# Nanobody variants against RecX

The starting design was a 117-residue nanobody that sat against helices of the regulatory protein RecX from a Gemmatimonadales bacterium. CDR2 supplied much of the contact, supported by CDR1, CDR3 and the framework.

Target sequence: MGLTLLHVDHPAALPDRASITALEPDPVRPATVHVWVDGRRFCTVPVEALRDAGLTVGSAVDRAAAAELGRAADREAAFRTALRALERRAFSANDLARRLVRKGHPPQAVDHAIERLNAVGLLDDARYAAQFVEVYSARGRGPVRLRADLRRRGVGSDVIDRALAEQFPPGTDLKAQTVALAKKRAAQLGDLSHGVKRRRLLAYLARRGFRGSEVLEAVNEVLMQPASGSDS

Starting nanobody: QWQLVESGGGLVQAGGSLRLSCTASGFTVSTEVMGWYRQTAGNEREWVAFILRSGSTIDADSVKGRFTISRDNAKNTVYLQMNSLKPEDTAVYYCAAFDSYTGGESWGQGTPVTVSS

Predicted structure:
């Protein structure tokens, strides 16, 4: 599959002296025009691309004009693919760009699409990261796992740091959340020895992204839990 | 006129490292999309890594975790750091620049990399 999308025609090779024979508005996508050259479908571009190039029916399409229209078509194709992807789920900017490049879109068309999406607010890595952290921390993912997950999605480290700092500001009681998770898991483990339970609870909390002394303290508290709540 | 000059290619043993450089003239690397491609004999060029105008980077699955694209704006240079090289990384590596305004492409001459087993 070349640089064009499934519903965007490939530009045909042009003879040396070709001309625009028709401009056909797309019946579904407003402000998009199908360009016909010497009676054949050539490309699909925003109407602005024709206006900016000064091209109308009857205009000659030399090599420079054909290249300019081809690049405009590539930009529109990448943008439309990005919109369809965003209709299905959220993306970080970098992950969406990777998806578009892997689909065969040229890198300058991908960069332009990302810029357009950022400008209109359909992409925003800070909002994406903040929402990701909020949702998955509520589902019991700890900060270590949340950072790794966002890194895999191509979110910048400064954006990740800010999202984590917002969700887990100084004074956030991670010990209480860790204890609650350990209690819930311990109730599912049934009649197991203290050593087996301890190992399983520690592994469980580590997989969820909780690390450090608060994990050890939480597991010890849950397994040593007297009615009075004394540390032992 | 936009020009790109690659350097840093050569022969390296599997598991080794190389750093490719691409020095640009006629434009500022930070204002354009820059990338590295590679080509083996009888095949089309394939993308390896891009750096977007924002500084965000994208790498191909075949090189993920091993290759890193970066830029040095003071030297007007883009780098490809290639670690943990494999014989299948043997190719001619091309630097590319993509004009954000016109969409035009500029390519270097290419720098060969050979990874011996």

Binder Trp47 and Phe50 covered a nonpolar patch around target Val101, flanked by salt bridges. Numbering is sequential along each chain and follows no antibody scheme; all edited residues are the binder's. The structures and binding effects described here, however reasonable, were computed and never measured.

## Step 1: Val33 to Ile, Thr102 to Phe, Gly103 to Leu

Val33 rested on target Pro107 and Asp111, Thr102 shared a backbone hydrogen bond with target Arg71, and Gly103 grazed target Arg71 and Gln108. The variant ranked lower than the start, which remained the incumbent. It had no reliable pose; crowding by a larger side chain was one possible cause.

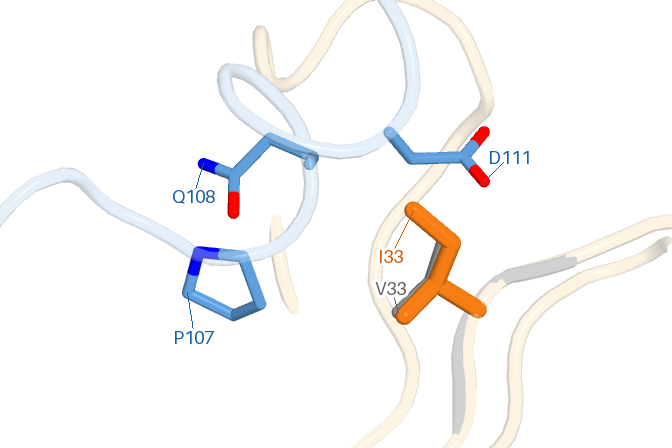
Val33 to Ile, overlaid on the earlier pose near target Pro107 and Asp111, with the old side chain gray, the new orange and target residues blue. Dashes in these pictures mark polar contacts in a single prediction; the text counts only contacts that most of the models share.

## Step 2: Arg53 to Lys, Ile58 to Leu, Asp59 to Asn

Arg53 formed salt bridges with target Asp111 and Glu115, and Ile58 lay against target Ala97 and Arg98. Asp59 paired with that arginine and had a backbone hydrogen bond with target Arg102. Computed binding went down, and placement became uncertain. Even these conservative edits may have disturbed charge pairing or fit.

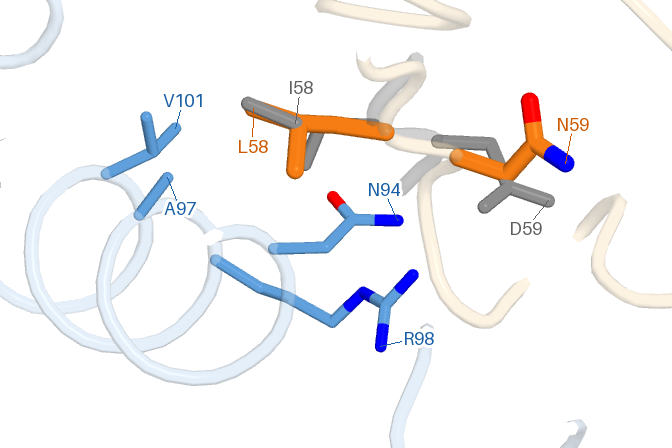
Ile58 to Leu and Asp59 to Asn, beside target Asn94, Ala97, Arg98 and Val101.

## Step 3: Phe50 to Val, Arg53 to Tyr, Thr102 to Asp

Phe50 covered target Val101 and Pro107, Arg53 held the target's acidic pair, and Thr102 bonded to target Arg71. Together the edits were expected to hurt. No dependable pose emerged, perhaps because both aromatic packing and a complementary charge were removed.

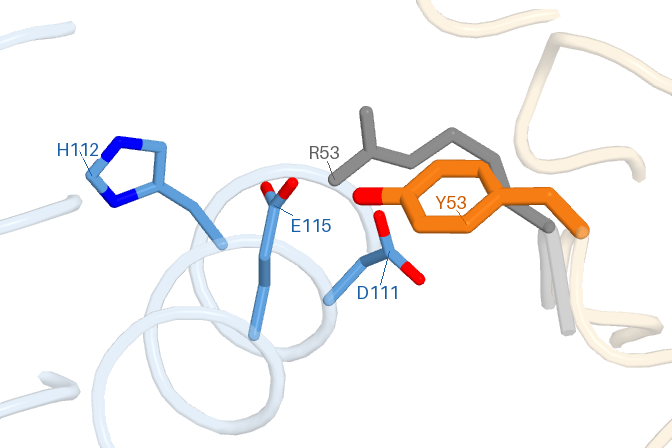
Arg53 to Tyr, overlaid on the earlier pose near target Asp111, His112 and Glu115.

## Step 4: Ser56 to Ile

Ser56 had no lasting contact with the target. This single edit ranked higher, giving a new incumbent. Ile56 settled against target Ala93, Asn94 and Ala97, where its branched hydrocarbon probably buried helix surface that the small, polar serine had left open.

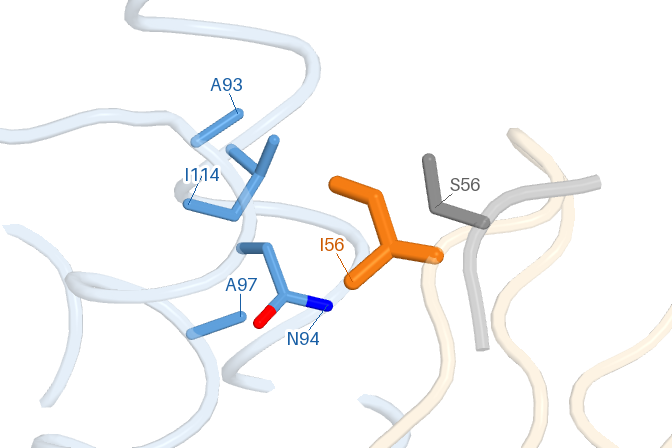
Ser56 to Ile, beside target Ala93, Asn94, Ala97 and Ile114.

## Step 5: Arg53 to Leu, Ile56 to Thr, Gly103 to Asp

Arg53 bridged target Asp111 and Glu115, Ile56 covered the patch around target Ala93, and Gly103 brushed target Arg71 and Gln108. Computed binding fell sharply, leaving no trustworthy pose. Leucine cannot form salt bridges and threonine offers less nonpolar surface, so either may have contributed.

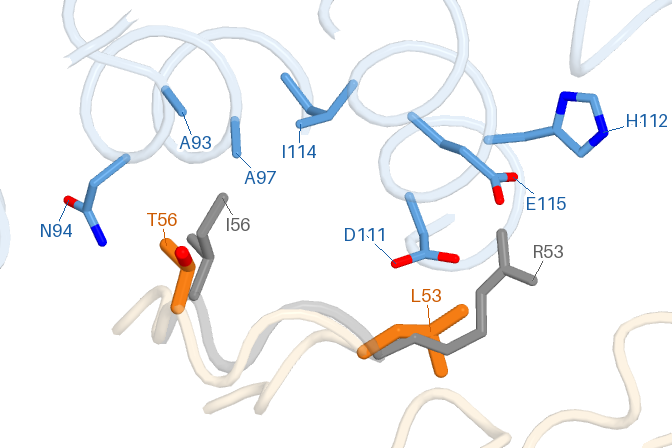
Arg53 to Leu and Ile56 to Thr, overlaid on the earlier pose near target Ala93, Ala97, Asp111 and Glu115.

## Step 6: Glu32 to Asn, Asp59 to Tyr, Gly104 to Ala

In the incumbent, none of these residues touched the target consistently. The ranking hardly moved, and the edits were dropped. Tyr59 only skimmed target Arg102, while the other two stayed clear. Binder Ser100 gained a hydrogen bond to target Asp111, possibly offset by binder Lys64 approaching the likewise positive target Arg98.

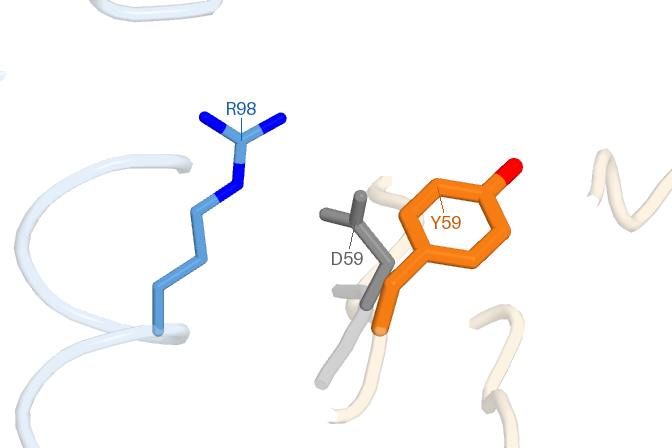
Asp59 to Tyr, beside target Arg98.

## Step 7: Asp59 to Glu, Phe98 to Tyr, Tyr101 to Arg

Phe98 leaned on target Pro107 and Gln108; Asp59 and Tyr101 had no steady partners. Computed binding went up greatly, and this variant became the incumbent. The pose shifted, Tyr98 retained only target Gln108, and binder Lys64 neared target Arg98. Neither Glu59 nor Arg101 found a stable partner, so the contacts did not explain the gain.

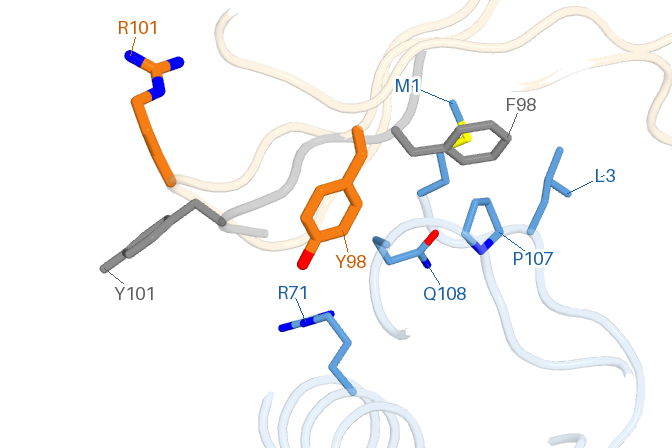
Phe98 to Tyr and Tyr101 to Arg, with target Arg71, Pro107 and Gln108.

## Step 8: Phe50 to Glu, Leu52 to Asn, Ile56 to Leu

Phe50 sat on target Val101 and Pro107, Leu52 on target Asp111, and Ile56 on target Ala93 and Asn94. The variant ranked far lower and could not be placed reliably. Burying charged or polar groups in this largely nonpolar center was probably costly.

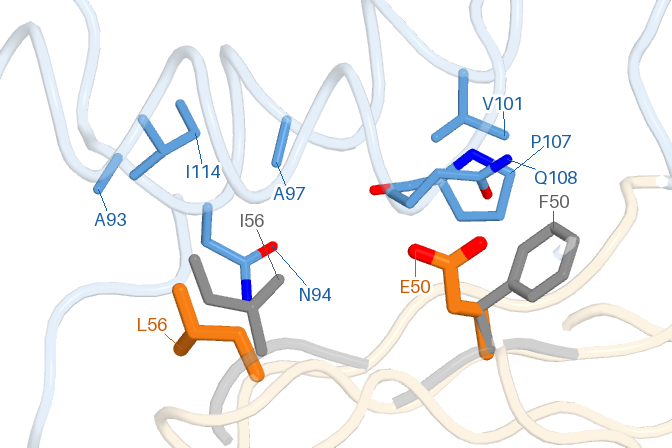
Ile56 to Leu and Phe50 to Glu, overlaid on the earlier pose near target Ala93, Asn94, Val101 and Pro107.

## Step 9: Gly103 to Phe

Gly103 made only glancing contact with target Arg71. The edit was expected to hurt and was not kept. Phe103 lay against that arginine with a backbone hydrogen bond, and binder Lys64 moved away from target Arg98 and Arg102. These seemingly favorable changes left the decline unexplained.

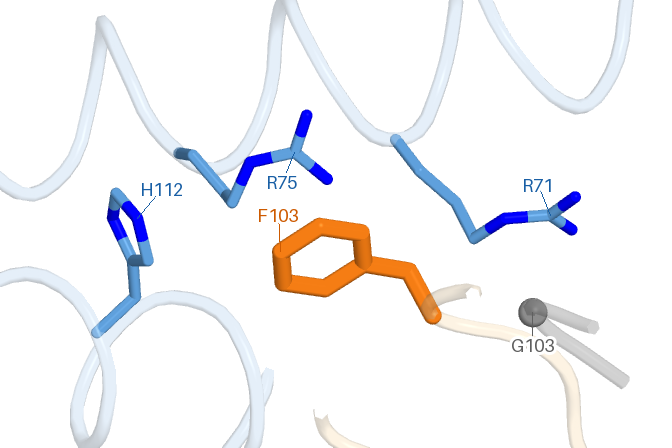
Gly103 to Phe, beside target Arg71, Arg75 and His112.

## Step 10: Leu52 to Phe, Tyr98 to Phe, Gly103 to Phe

Leu52 touched target Asp111, Tyr98 met target Gln108, and Gly103 grazed target Arg71. The combination was expected to help and became the incumbent.

In a shifted pose, Phe52 spanned target Ala97, Val110 and Asp111, and Phe98 regained target Pro107. Phe103 nestled among target Arg71, Gln108, Ala109 and His112, with a backbone hydrogen bond to the glutamine. Binder Asp61 gained a salt bridge to target Arg98. Since Phe103 alone had ranked lower, its value probably depended on the accompanying edits and the altered pose.

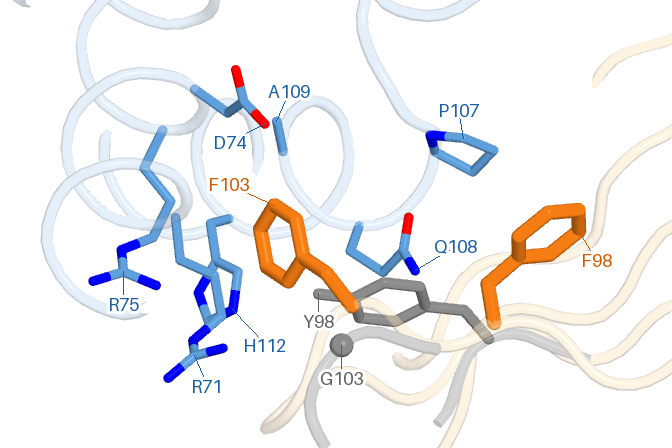
Gly103 to Phe and Tyr98 to Phe, with the old binder overlaid on the new pose near target Arg71, Pro107, Gln108 and His112.

## Step 11: Phe50 to Val, Phe52 to Tyr, Phe103 to Ile

Phe50 covered target Val101 and Pro107, Phe52 lay around target Val110, and Phe103 sat between target Arg71 and His112. Computed binding dropped steeply, with no credible pose. Losing two flat rings, or adding a hydroxyl beside nonpolar residues, may have spoiled the packing.

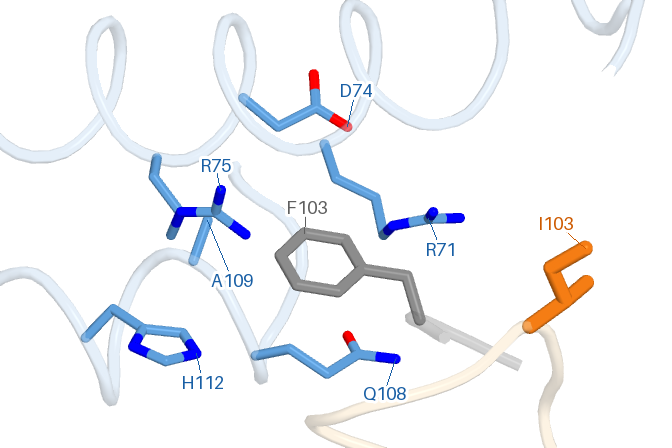
Phe103 to Ile, overlaid on the earlier pose near target Arg71, Gln108, Ala109 and His112.

## Step 12: Thr57 to Ser, Ile58 to Tyr, Phe103 to Thr

Thr57 had a backbone hydrogen bond with target Asn94, Ile58 lay along target Asn94, Ala97, Arg98 and Val101, and Phe103 filled the site beside target Gln108. This variant ranked far below the incumbent, and its pose was unresolved. Tyrosine may have crowded the helix while threonine left the ring's site underfilled.

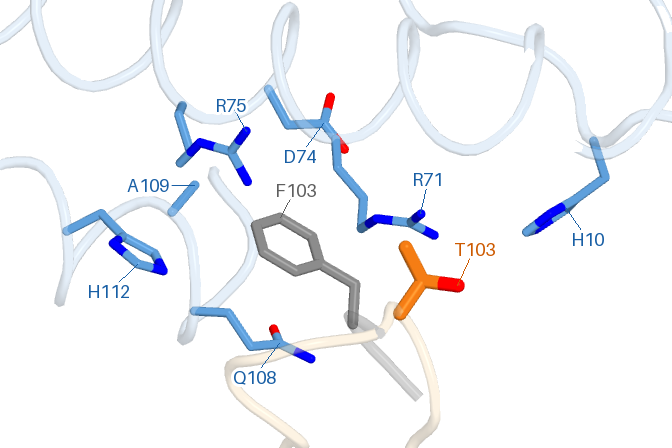
Phe103 to Thr, overlaid on the earlier pose near target Arg71, Gln108, Ala109 and His112.

## Step 13: Glu59 to Trp

Glu59 shared a backbone hydrogen bond with target Arg98. Computed binding stayed about level, so glutamate remained. Trp59 reached target Asn94 and Gly154, but binder Ser100 and Phe103 lost contact with target His112, suggesting an even trade.

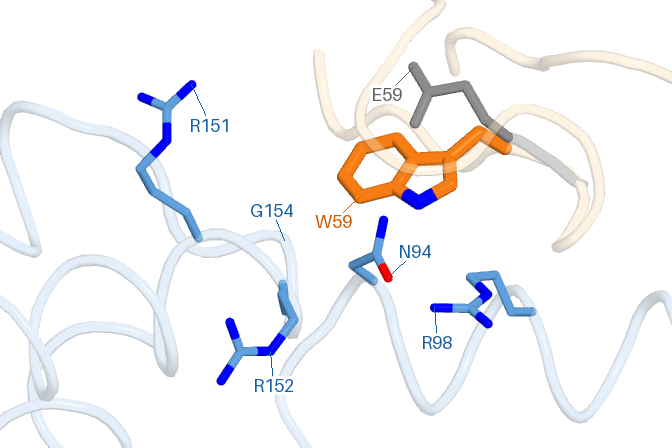
Glu59 to Trp, beside target Asn94, Arg98, Arg152 and Gly154.

## Step 14: Phe52 to Val, Asp99 to Gln, Thr102 to Glu

Phe52 pressed on target Ala97, Val110 and Asp111, Asp99 skimmed target Gln108, and Thr102 had its backbone bond with target Arg71. The edits were expected to hurt badly. No firm pose was found; valine may have been too short to replace the ring, though its effect was not isolated.

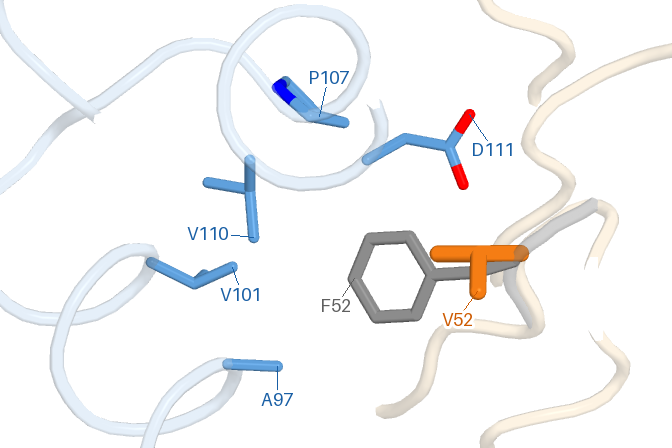
Phe52 to Val, overlaid on the earlier pose near target Ala97, Val110 and Asp111.

## The resulting design and what the predictions favor

The step 10 variant was best overall, ranking far above the start. It carried Leu52 to Phe, Ser56 to Ile, Asp59 to Glu, Tyr101 to Arg and Gly103 to Phe.

Final nanobody: QWQLVESGGGLVQAGGSLRLSCTASGFTVSTEVMGWYRQTAGNEREWVAFIFRSGITIEADSVKGRFTISRDNAKNTVYLQMNSLKPEDTAVYYCAAFDSRTFGESWGQGTPVTVSS

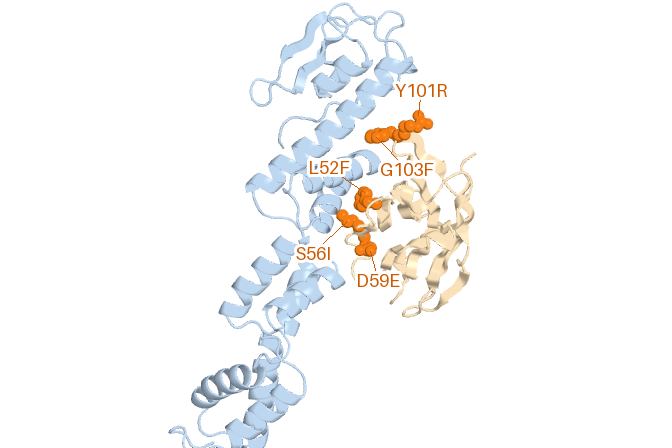
The final complex, with the target pale blue, the binder pale orange and side chains that differ from the start as orange spheres.

The predictions favored a nonpolar center: binder Trp47, Phe50, Phe52 and Phe98 over target Val101, Pro107 and Val110, with binder Ile56 and Ile58 along the helix bearing target Ala93 and Ala97. Ile56 was the only edit shown to raise the ranking by itself. Around this center they favored complementary charges, with binder Arg53 facing target Asp111 and Glu115, and binder Asp61 facing target Arg98 and Arg102. CDR3 added backbone hydrogen bonds, while its Phe103 was favored only alongside other edits. Binder position 59 tolerated varied side chains.

Variants that shrank the central rings, made the center more polar or replaced binder Arg53 all ranked lower. The predictions argued against such edits, although each was tried only in combination with others.